Q: The target, a DUF2846 domain-containing protein from Planctomycetota, carries a phenylalanine in a greasy, proline-flanked loop, and an antibody Fv is modelled against it.

The target sequence is: MADQDETGVEIKLWFFPLAFFLFACTPRIQIDGKTYKRYWGTHFFDLAPGRHKVTIYFPYIFMPRCGENSVTIELEHDEVVCVSYFMPPWVFAKGFLSVS

The starting Fv is: VH: QVQLQQSDAELVKPGASVKISCKASGYTFPYDEFHWAKQKPEQGLEWIGYIFPLSDVTKYNEKFKGKATLTADKSSSTAYMQLNSLTSEDSAVYFCKREDDDHWGQGTTLTVSS VL: DIQMTQSPASLSVSVGETVTITCRASENIEYSLAWYQQKQGKSPQLLVYATSKLEDGVPSRFSGSGSGTQYSLKINSLQSEDFGSYYCQHDDKGTMTFGGGTRLEIK

The predicted pose of the binder on its target:
């Protein structure tokens, strides 16, 4: 359970189940220009209140920034925003980003 | 932790070519972008481009297309930058960097003598 | 492409002084701005990312701020180890853009 005074973003990284070859890829989460390597699953990042740009992609053969897509989020103090990234099976597509 | 070791300083004549190396120690070499930057004395940093070693995909700053060629050798975990048709304007320190901000190489000084 | 204009180009100051270095982007970069410190003969070292977040191990006398197209790095109570060059940097989908740099010298 996250700390009750947390301000940040919870990022869920998942893909279409039959695209199991994506298990060999490690996504990159880029927040305001800083890049983190995180495996598929759910990850939390502490962030200051304000606007943040979140970009998600993963390296794939011939596509170093496969599925790249971005969203801007707005955080209030003590708020946790959820961002869900879903990669469809066709690798030339952007991943689907939703914010809740 | 990844460490980047660049090749030694080079002294070359105008018109020649040089190949600068950047050896990565670490598990994930072919899966990361390797970026290159140029720094002339009294001037700032200029981004040259990157290479993705898994498949040799590259992206270049337009200013360096034709001047720089980026390659990689997965078996030796080494990224390379070749600079062609050298002039005194190419005299600089060149840095390699993994796409994460923490992993710059130590720099390679290139001196093009007239 | 995005241009980064950094000022001043050089600054001669004494230990204990406070300085501010600015970086202007040609378009809104939405807080995606980093600051690097470079000692003579060394590689650039990350100081600040995401406009205002200090990299681990960076002294609190460094602070970053800004929004939109205007960004600043402030160094309070300069120490002798703070002299060197400073660069702002923006990353846009793998493309890096640097400011022209600021050389900070001992007066």
């Amino acid at each position: 359970m996250a700390d009750q005074d947390e301000t940040g973003v919870e990022i869920k990284l998942w893909f279409f189940p039959l695209a199991f070859f994506l298990f060999a890829c490690t996504p990159r989460i880029q927040i305001d220009g800083k890049t983190y390597k995180r495996y598929w699953g759910t990850h939390f990042f502490d962030l200051a209140p304000g606007r943040h740009k979140v970009t998600i992609y993963f390296p794939y053969i011939f596509m170093p920034r496969c599925g790249e897509n971005s969203v801007t989020i707005e955080l209030e103090h003590d708020e946790v925003v959820c961002v869900s990234y879903f990669m469809p099976p066709w690798v030339f597509a952007k991943g689907f980003l939703s914010v809740s | 932790q990844v460490q980047l070791q660049q090749s030694d300083a080079e002294l070359v004549k105008p018109g020649a070519s040089v190949k600068i190396s950047c050896k990565a120690s670490g598990y994930t070499f072919p899966y990361d972008e390797f970026h290159w930057a140029k720094q002339k004395p009294e001037q700032g940093l200029e981004w040259i481009g990157y290479i993705f070693p898994l498949s040799d995909v590259t992206k270049y700053n337009e200013k360096f297309k034709g001047k720089a060629t980026l390659t990689a050798d997965k078996s030796s975990s080494t990224a390379y930058m070749q600079l062609n048709s050298l002039t005194s304007e190419d005299s600089a320190v060149y840095f390699c960097k993994r796409e994460d901000d923490d992993h710059w190489g130590q720099g390679t000084t290139l001196t093009v003598s007239s | 492409d995005i241009q980064m204009t950094q000022s001043p180009a050089s600054l001669s100051v004494s230990v204990g002084e406070t300085v501010t270095i600015t970086c202007r982007a040609s378009e809104n970069i939405e807080y995606s701005l980093a600051w690097y410190q470079q000692k003579q003969g060394k590689s650039p070292q990350l100081l600040v990312y995401a406009t205002s977040k200090l990299e681990d191990g960076v002294p609190s006398r460094f602070s970053g701020s800004g929004s939109g197209t205007q960004y600043s790095l402030k160094i309070n109570s300069l120490q002798s180890e703070d002299f060197g060059s400073y660069y702002c940097q923006h990353d846009d989908k793998g493309t890096m853009t640097f400011g022209g740099g600021t050389r900070l010298e001992i007066k």

What surrounds that phenylalanine?

A: It is target F62, in the loop from P59 to P64, which faces the heavy chain's CDR-H2. Charged target residues R28, K37 and R65 also meet the heavy chain, while D32, K34 and R51 meet the light chain. Numbering is sequential along each chain. Every structure and outcome here is computed, and none is measured. Each candidate is compared with the reference, the best design so far.

Q: Do heavy-chain V to L at position 57 and D to N at 100, with light-chain K to T at 93, make a weaker predicted binder?

A: Yes, weaker. Heavy-chain L57 covers target F62 and P64 as valine does, and N100 rests against target K37. Light-chain 93 stays peripheral. Heavy-chain S55 loses its hydrogen bond to the target F62 backbone, perhaps because the longer leucine nudges the loop.

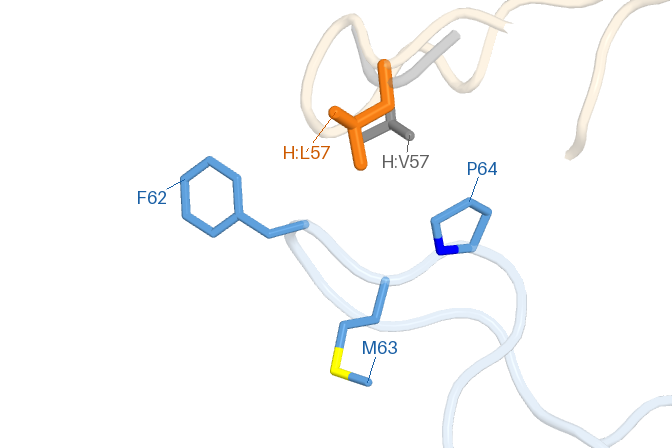
Heavy-chain V to L at 57 beside target F62, M63 and P64, with the old side chain gray, the new one orange and the target blue. The close-ups each come from a single predicted structure, whose polar contacts are dashed; only those that persist from model to model count as bonds in the text.

Q: Would heavy-chain S to K at position 55, with light-chain G to R at 94, hurt the predicted grip?

A: Yes, badly, and no reliable complex emerges. The small heavy-chain S55 lies against target F62 and bonds to its backbone, a job that may not suit a long, charged lysine. Light-chain R94 could also put positive charge near target R65.

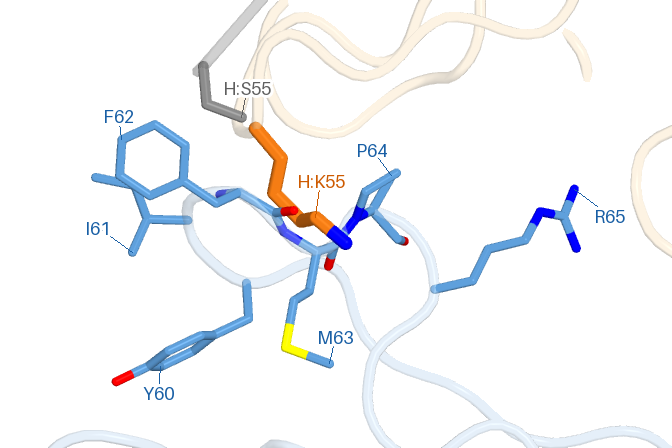
Heavy-chain S to K at 55, overlaid on the earlier pose, with target Y60 through R65.

Q: Is the candidate with heavy-chain Y to R at position 31 and S to L at 55 expected to bind less well than the reference?

A: Yes, far less well, with no trustworthy pose. Heavy-chain Y31 bonds through its backbone to target R28, so arginine there may bring like charges together. Leucine at 55 lacks serine's hydroxyl. Either could be responsible.

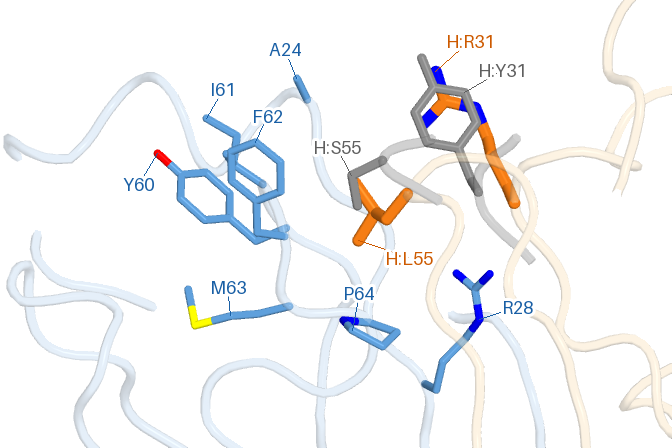
Heavy-chain S to L at 55 and Y to R at 31, with target residues including R28 and F62.

Q: Can you tell me whether light-chain Y to V at position 31 and Y to R at 49 improve the predicted affinity?

A: No, it is about steady, and the reference stays. Light-chain V31 gives up tyrosine's contact with target R51. Light-chain R49 still meets target K34, reaches D32 and bonds to the G33 backbone. Salt bridges from heavy-chain E99 to target R28 and light-chain E55 to target K34 vanish, so gains and losses may cancel.

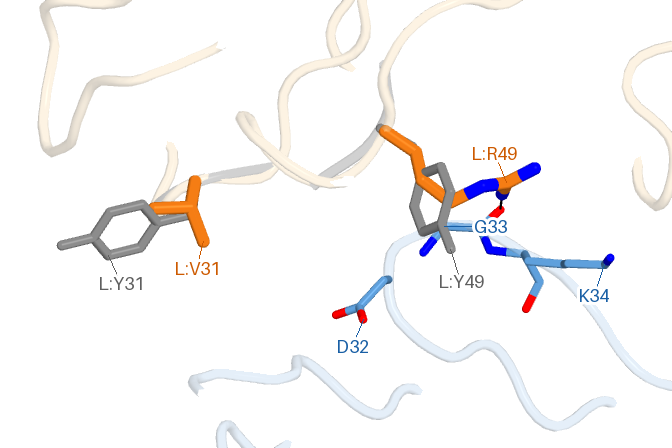
Light-chain Y to R at 49 and Y to V at 31 near target D32, G33 and K34, with the old binder overlaid on the new pose.

Q: Do heavy-chain T to V at position 28 and E to K at 33 make a weaker predicted binder?

A: Yes, much weaker, and its placement becomes uncertain. Heavy-chain T28 only grazes target K37, but E33 forms a salt bridge with target R65. Turning that attraction into repulsion is the likelier cause.

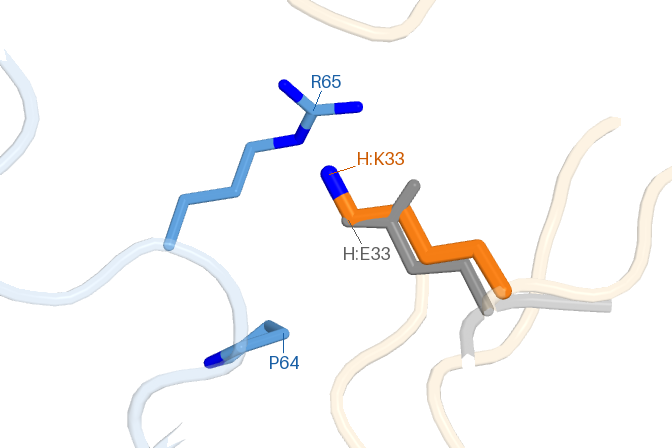
Heavy-chain E to K at 33, overlaid on the earlier pose, with target P64 and R65.

Q: Would heavy-chain L to G at position 54, with light-chain E to A at 55, hurt the predicted grip?

A: Yes, it would weaken binding in the model. Glycine removes most of the nonpolar contact with target I61, and alanine drops the salt bridge to target K34. Heavy-chain S55 also loses its bond to target F62, and V57 its contact with that ring.

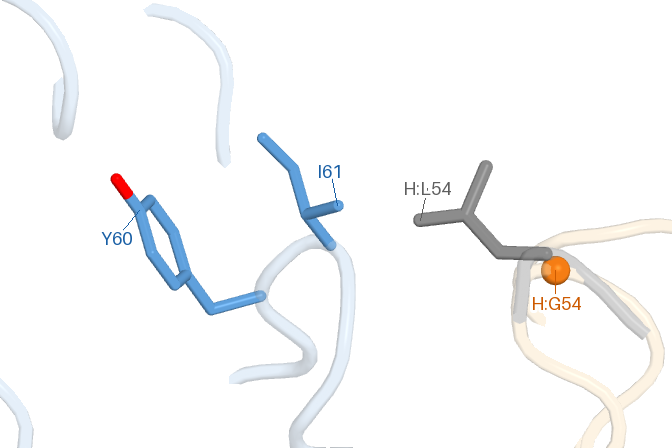
Heavy-chain L to G at 54 beside target Y60 and I61.

Q: Is the candidate with heavy-chain F to Y at position 52 and D to Y at 100 expected to bind less well than the reference?

A: No, it is predicted to bind better and becomes the reference. Heavy-chain Y52 keeps the ring against target P59, Y60 and P64 and adds a hydrogen bond to the Y60 backbone. Heavy-chain Y100 lies along target T35 and K37, which aspartate only brushes, and bonds to K37. Heavy-chain R98 no longer sits near that lysine's like charge, and light-chain E30 gains a salt bridge to target K53. Both tyrosines plausibly contribute.

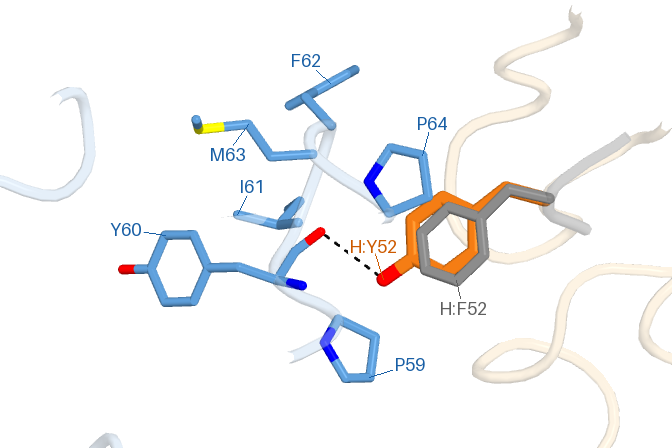
Heavy-chain F to Y at 52 against target P59 through P64.

Q: Can you tell me whether heavy-chain Y to E at position 52, L to I at 54 and Y to F at 100 improve the predicted affinity?

A: No, it drops sharply, leaving no dependable pose. Glutamate trades the ring against the target's prolines for a charge, probably a poor match. Phenylalanine at 100 cannot hydrogen-bond to target K37. Heavy-chain 54 has only slight contact with target I61 in this reference.

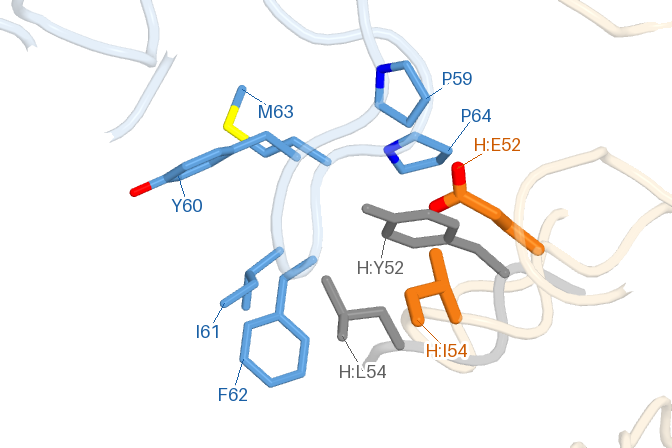
Heavy-chain Y to E at 52 and L to I at 54, with target P59 through P64.

Q: Do heavy-chain Y to V at position 52 and Y to S at 100 make a weaker predicted binder?

A: Yes, far weaker, with no convincing complex. Valine is nonpolar but probably too short to span target P59, Y60 and P64. Serine keeps a hydroxyl but lacks the ring that covers target T35 and K37.

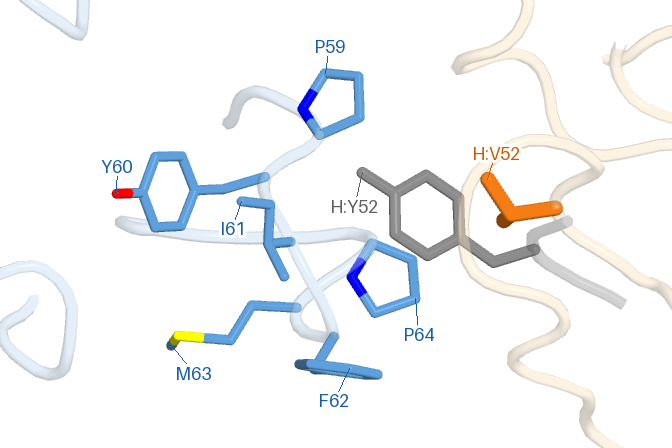
Heavy-chain Y to V at 52 beside target P59 through P64.

Q: Would heavy-chain S to N at position 55, with light-chain A to L at 50 and G to R at 94, hurt the predicted grip?

A: Yes, severely, and the pose is unresolved. Light-chain A50 sits against target D32, where leucine may fit poorly. Asparagine is polar but bulkier than serine beside target F62, and arginine again risks repelling target R65. The effects cannot be separated.

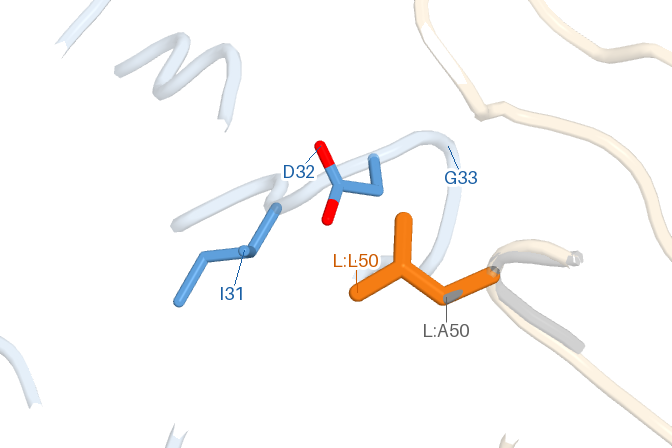
Light-chain A to L at 50, overlaid on the earlier pose, with target I31, D32 and G33.

Q: Is the candidate with heavy-chain Y to I at position 52 and light-chain L to Y at 33 expected to bind less well than the reference?

A: Yes, much less well, again without a credible pose. Isoleucine offers the target's proline loop neither a flat ring nor a hydroxyl. Light-chain L33 hardly reaches target D32, though tyrosine there might disturb the antibody's own packing.

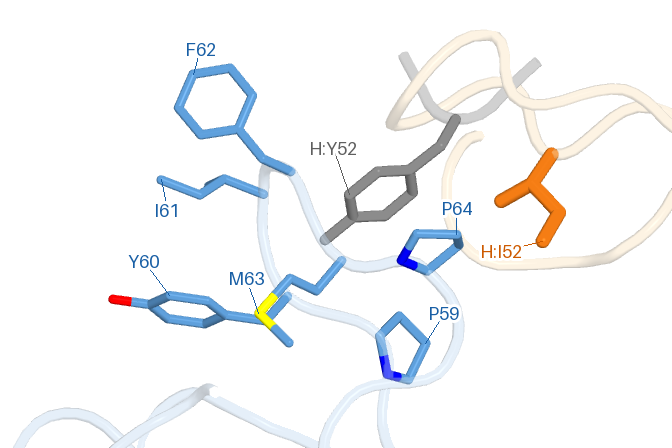
Heavy-chain Y to I at 52 beside target P59 through P64.

Q: Can you tell me whether light-chain E to G at position 30 and S to E at 32 improve the predicted affinity?

A: Yes, it improves, giving a new reference. Light-chain G30 surrenders the salt bridge to target K53. But light-chain E32 presses against target D32, G33 and K53, whereas serine only skims the first two. Its reach may matter more than its charge, as no new salt bridge appears.

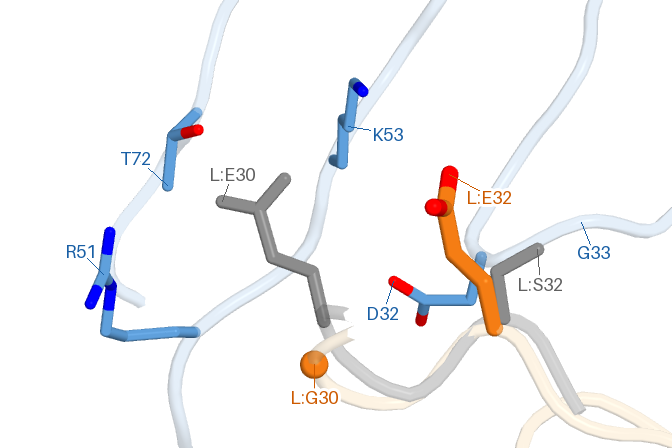
Light-chain S to E at 32 and E to G at 30, with target D32, G33, R51, K53 and T72.

Q: Does heavy-chain Y to F at position 31, with light-chain Y to K at 31 and L to D at 33, make a weaker predicted binder?

A: No, a stronger one, and all three replacements enter the reference. Heavy-chain F31 keeps the backbone bond to target R28, which needs no hydroxyl. Light-chain K31 retains contact with target D32 and trades tyrosine's packing against R51 for a bond to that residue's backbone and contact with H52. Light-chain D33 has no lasting target contact, so the lysine is the likeliest contributor.

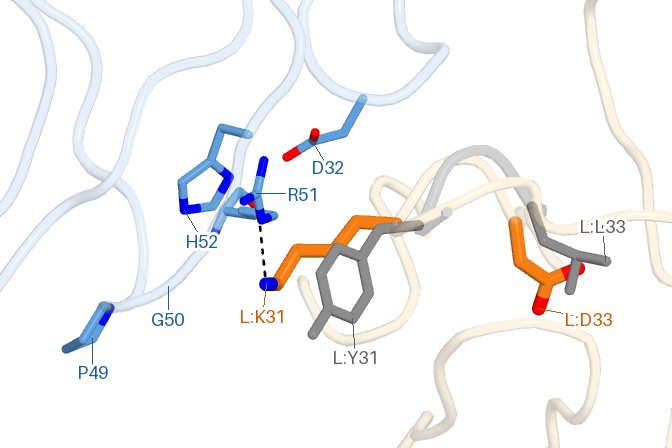
Light-chain Y to K at 31 and L to D at 33, with target D32 and P49 through H52.

Q: Would heavy-chain Y to F at position 52, with light-chain E to R at 32 and A to K at 50, hurt the predicted grip?

A: Yes, greatly. Heavy-chain F52 keeps its packing but loses the bond to the target Y60 backbone. Light-chain R32 brings like charge close to target K53. Light-chain K50 gains contacts with target I31, Y36 and L47, yet the salt bridge from heavy-chain D102 to target K34 disappears. Added contacts apparently fail to offset the losses.

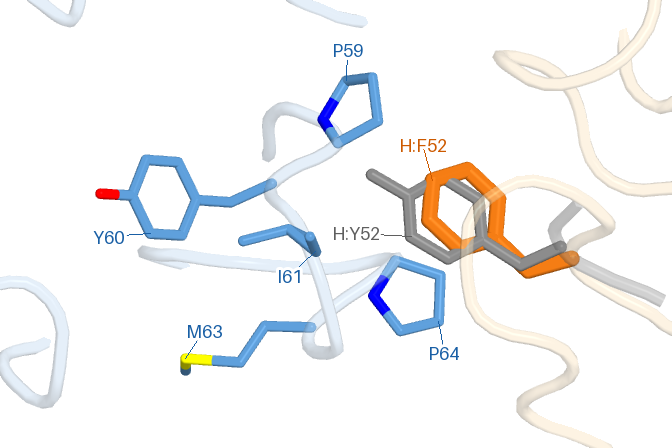
Heavy-chain Y to F at 52 beside target P59, Y60, I61, M63 and P64.

Q: Is the candidate with heavy-chain L to Y at position 54 and light-chain E to V at 32 expected to bind less well than the reference?

A: Yes, far less well. Light-chain V32 loses hold of target D32 and G33, and light-chain K31 loses its bond to target R51. Heavy-chain Y54 still meets target I61, but Y52 shifts from target Y60 toward I61 and F62, suggesting that the bulk rearranges this patch.

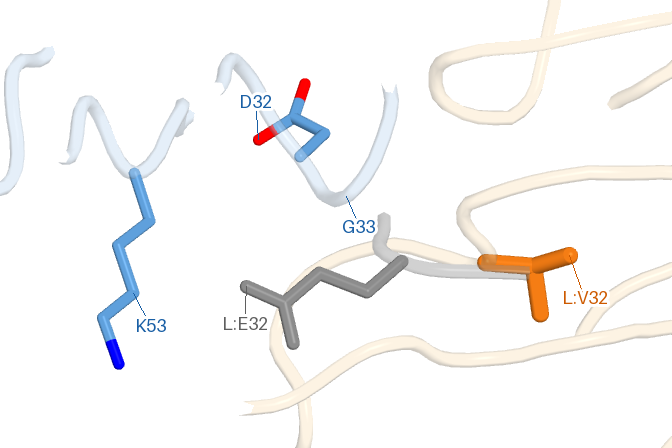
Light-chain E to V at 32 near target D32, G33 and K53.

Q: Which design comes out best?

A: The one with heavy-chain F31, Y52 and Y100 and light-chain G30, K31, E32 and D33. It is predicted to bind far better than the start, with a confidently modelled interface.

Its sequence is: VH: QVQLQQSDAELVKPGASVKISCKASGYTFPFDEFHWAKQKPEQGLEWIGYIYPLSDVTKYNEKFKGKATLTADKSSSTAYMQLNSLTSEDSAVYFCKREYDDHWGQGTTLTVSS VL: DIQMTQSPASLSVSVGETVTITCRASENIGKEDAWYQQKQGKSPQLLVYATSKLEDGVPSRFSGSGSGTQYSLKINSLQSEDFGSYYCQHDDKGTMTFGGGTRLEIK

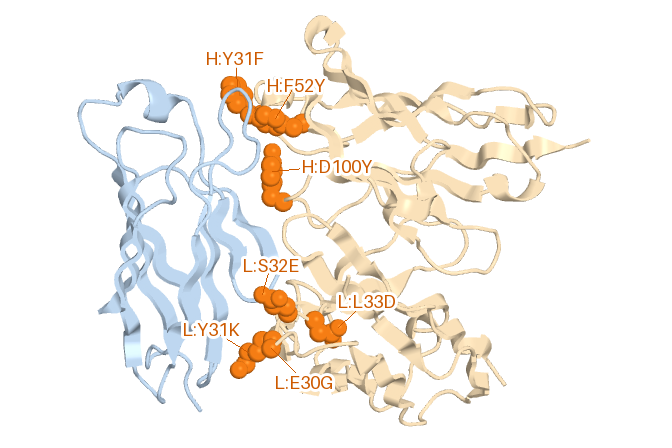
The whole final complex, with the target pale blue, the binder pale orange and side chains that differ from the start as orange spheres.

Q: What does this target want from a binder?

A: Every candidate combines replacements, so preferences at single positions are inferences. Against the target's P59 to P64 loop, the predictions favor an aromatic ring at heavy-chain 52, preferably tyrosine, with small, polar S55 and aliphatic L54 and V57. They favor heavy-chain acids D32, E33 and E99 for target R28, K37 and R65, and a tyrosine at heavy-chain 100 that both covers and bonds to K37. Heavy-chain D102 and light-chain E55 pair with target K34. Around target D32, they favor long, polar K31 and E32 and small A50 on the light chain.

They disfavor losing the ring at heavy-chain 52, enlarging heavy-chain 55 or light-chain 50, and placing positive charge close to target R28, K53 or R65.